Interviewer: What surface of the target does this binder cover?

Designer: A mostly helical face of a LysR-family transcriptional regulator from Enterobacterales, where charged and hydrophobic side chains lie beside a short loop. The binder is an antibody Fv. All structures and binding effects here are computed, not measured.

Interviewer: The target sequence is: MSKDKAITLESLRVMDAIDRRGSFAAAADELNRVPSALSYTMQKLEEDLDVVLFDRSGHRTKFTNVGRMLLERGRILLEAADKLTSDAEALARGLGATYYDCV

The starting antibody is: VH: QVQLQQSGPRLVRPSQTLSLTCAISGDSISSSSLRWSWIRQSPSRGLEWLGRTSYNSRFLNDYAVSVKSRITVNPDTSRNQFTLQLNSVTPEDTALYYCARVRIGYLEPMYAFDYWGQGTLVTVSS VL: QSALTQPASVSGSPGQSITISCTGTSSDVEDLYFLSWYQQHPDKAPKVLLYEATKRASGVSSRFSGSKSGNTASLTISGLQAEDQADYHCSSYTSSPTWVFGGGTKLTVL

The predicted pose of the binder on its target:
């Protein structure tokens, strides 16, 4: 059975926060979540992709090669998603002003 | 066409700072799909990656462990260029220095250095 | 020393095929998925030949091919020509967002 690819913007935002904050706990605090929710999101992503994203052998949270690649390219997707959101909001303000001006 | 044009002094005295510039044409230093690196080559060490600068909302730098205490890579968006600064140089820093690009975006991602500067031979001696 | 090991030199005669190996010696480079190959002539910058272990860069002759098995990647040059005489380097992206290079291989065309 082919499994759906489970990369979500949420999972990418979790990876980004973990990298920036240096731990699951600090990332969870930033995201207003409990650490176990982030661990579950990352574990599910690893299972859905059949990869290992984190090297847990050391004292600090560290990404694997696959994890680092996914994070770096995932940040490009997050940037595009943010741009898409802002463009949609800007167009909606224009559409809210006059419906006919949609092109 | 993408070009990486290097400049900087070719002779540096021990304990001083080596400073090189890589000017980019045909691309933007602030493209989030690209990474901009410094690499050096010497007979004793071969090719050695030194560090990079990359943009995602802001510039972030990554450095090789071997030079991390002495290196800074500085992006300059107004001139579309980036610089290498390597502090406290010794004769072991004598090498041919290159800047190079990596593409990681979705249009033909390579994870390989597909464009290189012309190289700058830097000699560290008194 | 280097996490990627290459033979120091290889040689072949015109028309032959030769293979250059690149072996990952640490966990950071064991998968070699992001392995790339470069050709470097004297006094020139390296030029990318292959990326993702097996994919040819634009404009690279089909005489250059790549493979990998386990922790070893291979560059094969078929129909060897005099202009193939150069240094060849392998390189890999790593989990500490860094790059490592092999020690390089000098190819001599006899």
């Amino acid at each position: 059975m082919s499994k759906d690819k489970a990369i979500t913007l949420e999972s990418l935002r979790v990876m980004d926060a973990i990298d920036r904050r240096g731990s699951f706990a600090a990332a969870a605090d930033e995201l207003n979540r409990v650490p176990s929710a982030l661990s579950y999101t990352m574990q599910k992503l690893e299972e859905d992709l059949d990869v290992v994203l984190f090297d847990r052998s050391g004292h600090r949270t560290k990404f694997t090669n696959v994890g680092r690649m996914l994070l770096e390219r995932g940040r490009i997707l997050l940037e595009a998603a943010d741009k898409l959101t802002s463009d949609a909001e800007a167009l909606a303000r224009g559409l809210g002003a006059t419906y006919y001006d949609c092109v | 066409q993408v070009q990486l044009q290097q400049s900087g002094p070719r002779l540096v005295r021990p304990s001083q700072t080596l400073s090189l510039t890589c000017a980019i044409s045909g691309d933007s230093i602030s493209s989030s799909s690209l990474r901009w690196s410094w690499i050096r080559q010497s007979p004793s060490r071969g090719l050695e990656w030194l560090g990079r600068t990359s943009y995602n909302s802001r510039f972030l730098n990554d450095y090789a462990v071997s030079v991390k205490s002495r290196i800074t890579v500085n992006p300059d968006t107004s001139r579309n260029q980036f610089t290498l600064q390597l502090n406290s140089v010794t004769p072991e820093d004598t090498a041919l220095y290159y800047c190079a690009r990596v593409r990681i975006g979705y249009l033909e991602p390579m994870y390989a250095f597909d464009y290189w500067g012309q190289g700058t031979l830097v000699t560290v001696s008194s | 020393q280097s996490a990627l090991t290459q033979p120091a030199s290889v040689s072949g005669s015109p028309g032959q095929s030769i293979t250059i190996s690149c072996t990952g010696t640490s966990s950071d480079v064991e998968d070699l998925y992001f392995l790339s190959w470069y050709q470097q002539h004297p006094d020139k910058a390296p030029k990318v030949l292959l990326y993702e272990a097996t994919k040819r860069a634009s404009g690279v002759s089909s005489r250059f091919s790549g493979s990998k098995s386990g922790n070893t990647a291979s560059l094969t040059i078929s129909g060897l020509q005099a202009e193939d005489q150069a240094d060849y380097h392998c390189s890999s992206y790593t989990s500490s967002p860094t790059w490592v290079f092999g020690g390089g291989t000098k190819l001599t065309v006899l």

Numbering runs sequentially along each chain. Binder residues carry VH or VL, and the others are the target's. Does S to R at position 95 of VL, in CDR-L3, give a tighter predicted hold?

Designer: Seemingly not; the predicted grip loosens. Neither the start nor the variant settles into a reliable pose, so contacts cannot explain why. The start remains the parent, the best design so far on which each step builds.

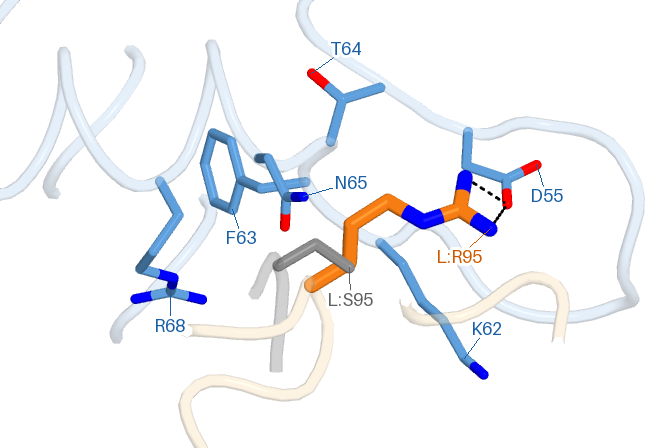
S to R at VL position 95 near F63, T64, N65 and R68, with the old side chain gray, the new one orange and target residues blue. Here and below, any dashes link polar atoms that lie close in one sampled model; only those that persist from model to model count as bonds in the text.

Interviewer: How would you characterise R to A at position 35 of VH, in CDR-H1?

Designer: Unfavourable: predicted binding suffers. A long, positive side chain shrinks to a methyl group, but with no dependable pose for either version, the cause is unclear. The arginine stays.

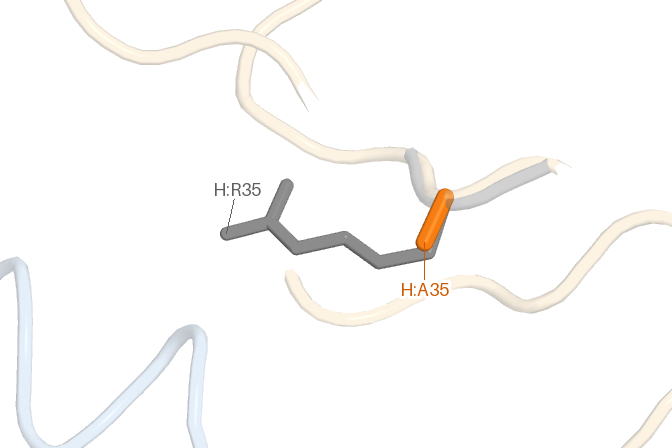
R to A at VH position 35, with the old binder laid onto the new pose.

Interviewer: With I to L at position 104 of VH, in CDR-H3, would you expect a stronger or weaker binder?

Designer: Weaker, by prediction. Leucine is similarly hydrophobic but branches farther from the backbone. Both placements are too uncertain to tie the loss to a contact, and the parent keeps isoleucine.

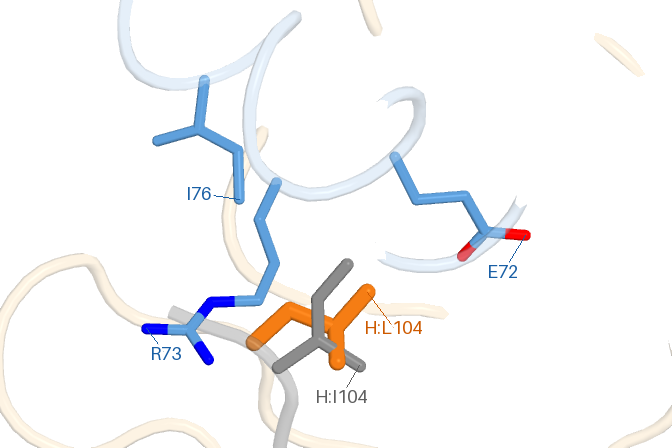
I to L at VH position 104, with target E72, R73 and I76.

Interviewer: Tighter or looser in the model after G to W at position 105 of VH?

Designer: Looser in the model, so glycine stays. Tryptophan adds bulk and restricts the CDR-H3 backbone, either of which might matter, though there is no trustworthy pose to check against.

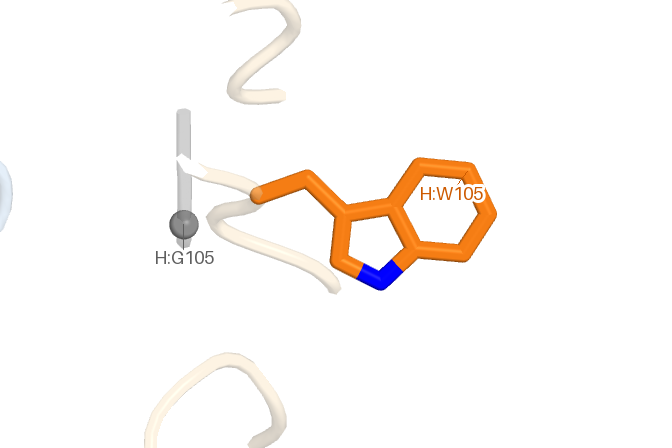
G to W at VH position 105, with the old binder laid onto the new pose.

Interviewer: Is the variant with I to E at position 104 of VH predicted to hold on more tightly?

Designer: Apparently not; its computed grip weakens. This puts a negative charge at a hydrophobic position, but the binding geometry is again unresolved. Isoleucine is retained over both replacements.

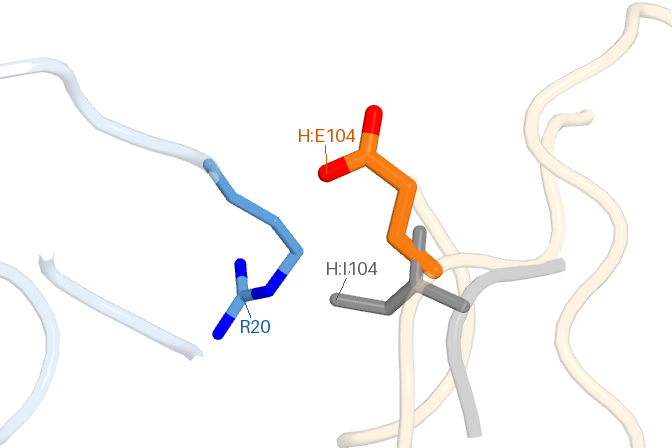
I to E at VH position 104, with target R20 and the old binder laid onto the new pose.

Interviewer: What is the effect of S to N at position 32 of VH, in CDR-H1?

Designer: Favourable: predicted binding improves, and this becomes the parent. Where there was no reliable pose, there is now one in which VH N32 rests against I76 and E79 and hydrogen-bonds to E79. Its amide reaches farther than serine's hydroxyl, which may let it engage that carboxylate.

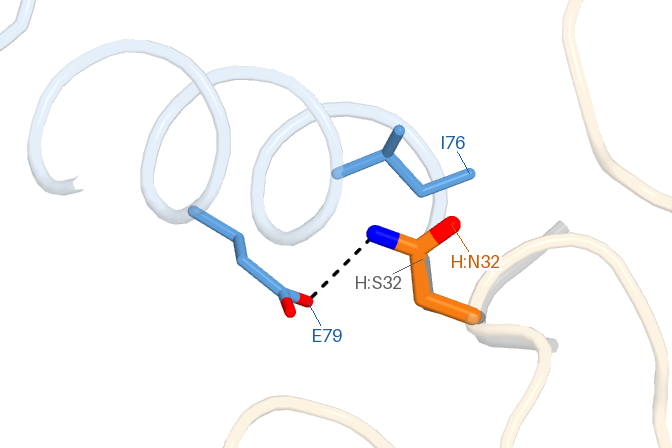
S to N at VH position 32, with target I76 and E79.

Interviewer: Would you expect Y to R at position 93 of VL, in CDR-L3, to make a stronger or weaker binder?

Designer: Far weaker, as predicted. In the parent, VL Y93 lies against R68 and E72 and hydrogen-bonds to E72. With arginine, the complex has no well-defined pose. Losing the ring and bringing a positive charge near R68 could both contribute. Tyrosine stays.

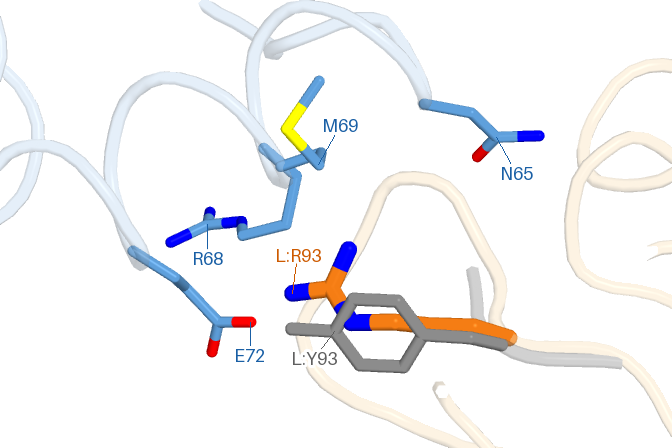
Y to R at VL position 93, with the variant laid onto the parent's pose beside target N65, R68, M69 and E72.

Interviewer: Tighter or looser predicted binding after N to Y at position 56 of VH, in CDR-H2?

Designer: Tighter, the model says, and the substitution is carried forward. Asparagine contacts only R75, whereas tyrosine also reaches D16 and E79. Next door, the backbone of VH S57 gains a hydrogen bond to E79. The broad ring plausibly spans these charged side chains better than a short amide can.

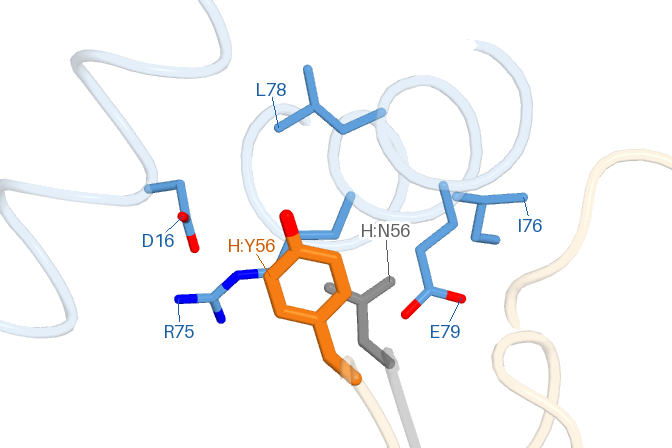
N to Y at VH position 56, with target D16, R75, L78 and E79.

Interviewer: Does S to F at position 95 of VL tighten the modelled hold?

Designer: Seemingly not; the modelled grip loosens sharply. In this parent, VL S95 hydrogen-bonds to the backbone of F63, sits against T64 and N65, and bonds through its own backbone to N65 and R68. Phenylalanine touches N65, R68 and M69 but makes none of those bonds. Farther away, VH I104 and VH Y106 lose their hydrogen bonds to R73, and VH Y106 its packing there. Serine is kept.

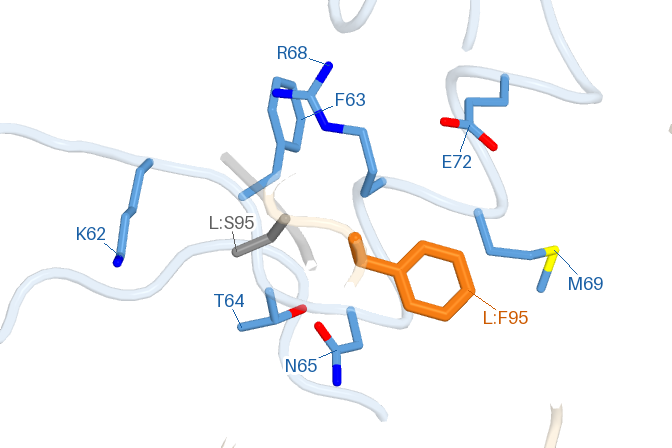
S to F at VL position 95, with target F63, T64, N65, R68 and M69.

Interviewer: How would you describe S to I at position 95 of VL?

Designer: Very unfavourable: computed binding suffers greatly, and the parent stands. Isoleucine has no hydroxyl to offer the F63 backbone, and no convincing pose remains. Since arginine and phenylalanine also lose here, I infer that this spot suits a small hydrogen-bonding side chain.

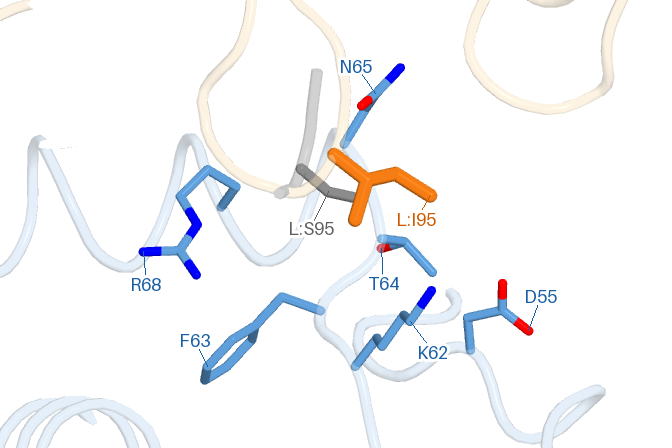
S to I at VL position 95, with target F63, T64, N65 and R68.

Interviewer: Would you predict a stronger or weaker binder from G to F at position 105 of VH?

Designer: Weaker is the prediction, so glycine remains. It only grazes R73 and I76, and phenylalanine finds no lasting contact at all. The backbone of VH Y106 gains a hydrogen bond to R73, but the existing bonds to R73 from that tyrosine's side chain and the VH I104 backbone disappear. A bulky ring may rearrange the loop, which would fit the tryptophan result too.

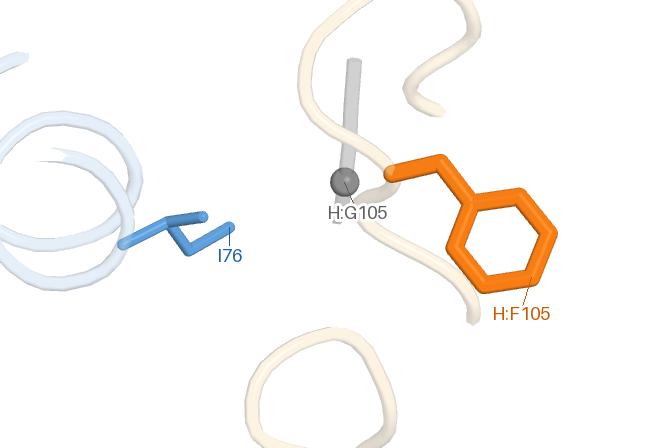
G to F at VH position 105, with target I76.

Interviewer: Tighter or looser in the model after Y to L at position 106 of VH, also in CDR-H3?

Designer: Tighter in the model, making this the parent. Both residues nestle against R73, I76 and L77. Tyrosine's hydrogen bond to the R73 backbone gives way to one between leucine's own backbone and R73. Meanwhile VH I104 loses its bond to R73 and its contacts with E72 and I76. Leucine may fit the hydrophobic I76 and L77 more comfortably, though the contacts alone do not explain the net gain.

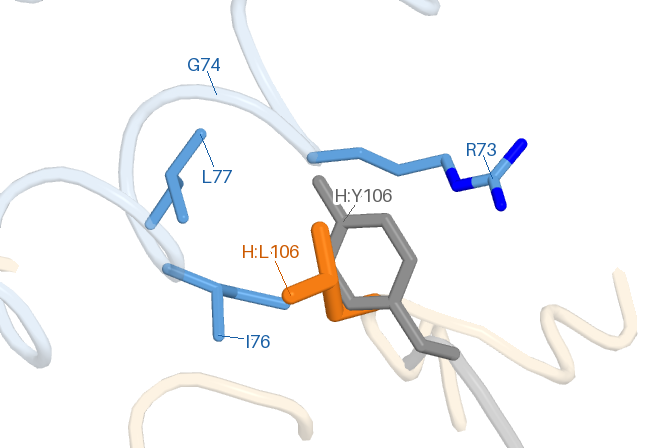
Y to L at VH position 106, with target R73, G74, I76 and L77.

Interviewer: Is Y to F at position 56 of VH expected to give a firmer hold?

Designer: Seemingly not; the expected grip stays similar. Tyrosine now contacts D16, R75, L78 and E79, while phenylalanine keeps just R75 and E79. That suggests the ring matters more than the hydroxyl. The parent retains tyrosine.

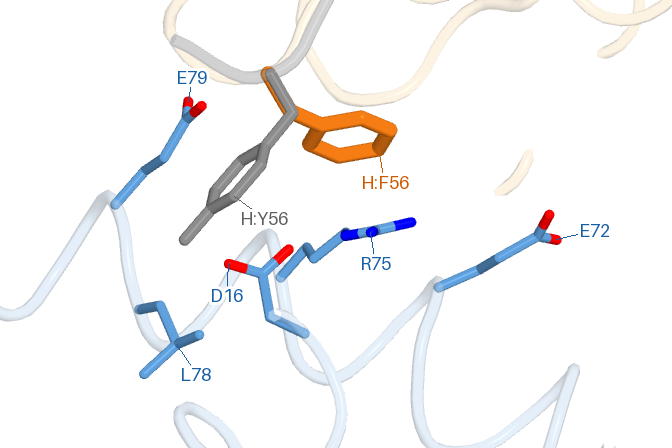
Y to F at VH position 56, with target D16, R75, L78 and E79.

Interviewer: Characterise S to T at position 33 of VH, in CDR-H1.

Designer: Neutral: predicted binding is essentially unaltered. Serine only brushes I76, and threonine, with its extra methyl group, makes fuller contact. That brings no clear benefit, so the substitution is not carried forward.

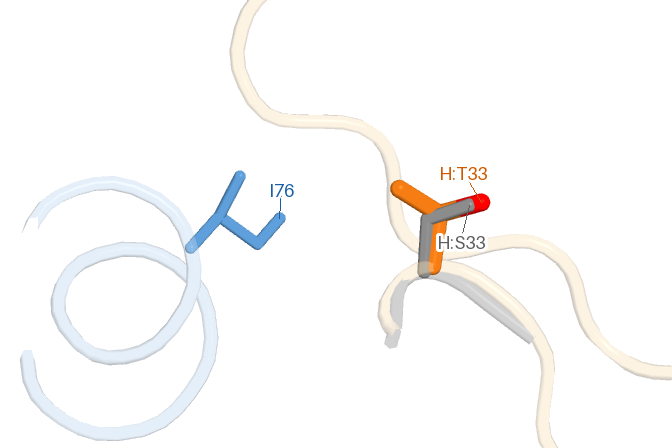
S to T at VH position 33, with target I76.

Interviewer: With G to D at position 105 of VH, is the predicted binder stronger or weaker?

Designer: Neither; it is computed to be comparable, and glycine stays. Both residues merely skim R73 and I76, with no salt bridge from aspartate to R73. So glycine seems dispensable, and the trouble with the aromatic substitutions is more likely their bulk.

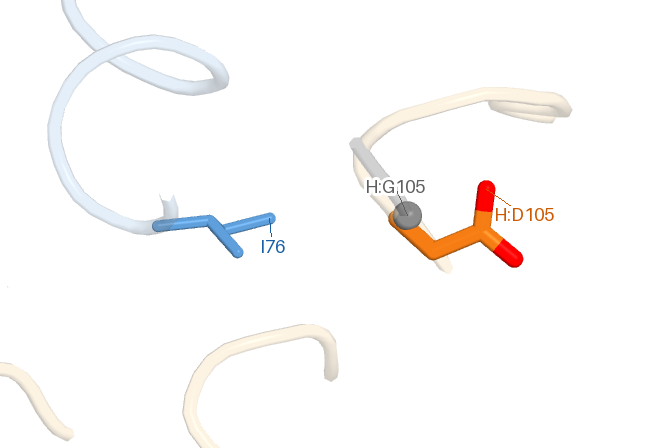
G to D at VH position 105, with target I76.

Interviewer: Tighter or looser modelled binding after Y to V at position 33 of VL, in CDR-L1?

Designer: Neither, really, in the prediction. Tyrosine makes glancing contact with M69, while valine leans on N65 instead. The ring appears to contribute little, and the parent is unchanged.

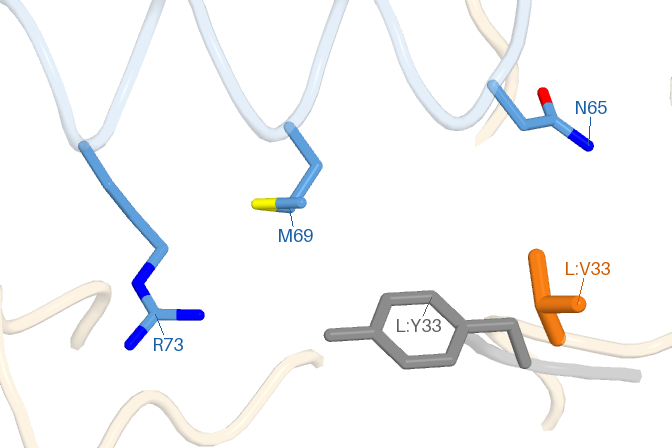
Y to V at VL position 33, with target N65, M69 and R73.

Interviewer: Which design comes out best overall?

Designer: The one combining S to N at position 32, N to Y at position 56 and Y to L at position 106, all in VH. It is predicted to bind far better than the start, with moderate confidence in the modelled interface.

Its sequence is: VH: QVQLQQSGPRLVRPSQTLSLTCAISGDSISSNSLRWSWIRQSPSRGLEWLGRTSYYSRFLNDYAVSVKSRITVNPDTSRNQFTLQLNSVTPEDTALYYCARVRIGLLEPMYAFDYWGQGTLVTVSS VL: QSALTQPASVSGSPGQSITISCTGTSSDVEDLYFLSWYQQHPDKAPKVLLYEATKRASGVSSRFSGSKSGNTASLTISGLQAEDQADYHCSSYTSSPTWVFGGGTKLTVL

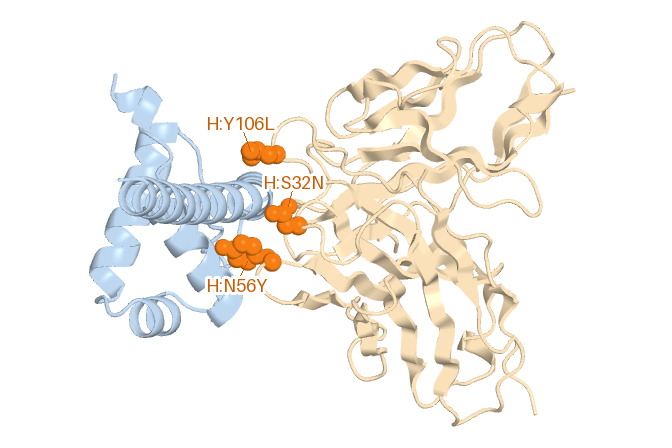
The whole final complex, with the target pale blue, the binder pale orange and the side chains that differ from the start as orange spheres.

Interviewer: What does this target want from a binder?

Designer: Around R75 and E79, the predictions favour a hydrogen-bonding amide at VH 32 and an aromatic ring at VH 56, supported by the backbone of VH S57. Against R73, I76 and L77, they prefer leucine to tyrosine at VH 106. At R68 and E72 they favour tyrosine at VL 93, and beside the F63 loop, the small, polar serine at VL 95.

The final model also has a salt bridge from VH R52 to E72, and VL D28, VL D31 and VL F34 gathered around N65, though no step tests their importance.

The predictions argue against larger side chains at VL 95, arginine at VL 93 and bulky aromatics at VH 105. They also favour keeping VH R35 and VH I104, although those comparisons lack a structural explanation. VH 33 and VL 33 tolerate the substitutions tried, and VH 105 accepts aspartate. Overall, they favour preserving the polar contacts of CDR-L3 while fitting the VH loops to the helix from R73 to E79.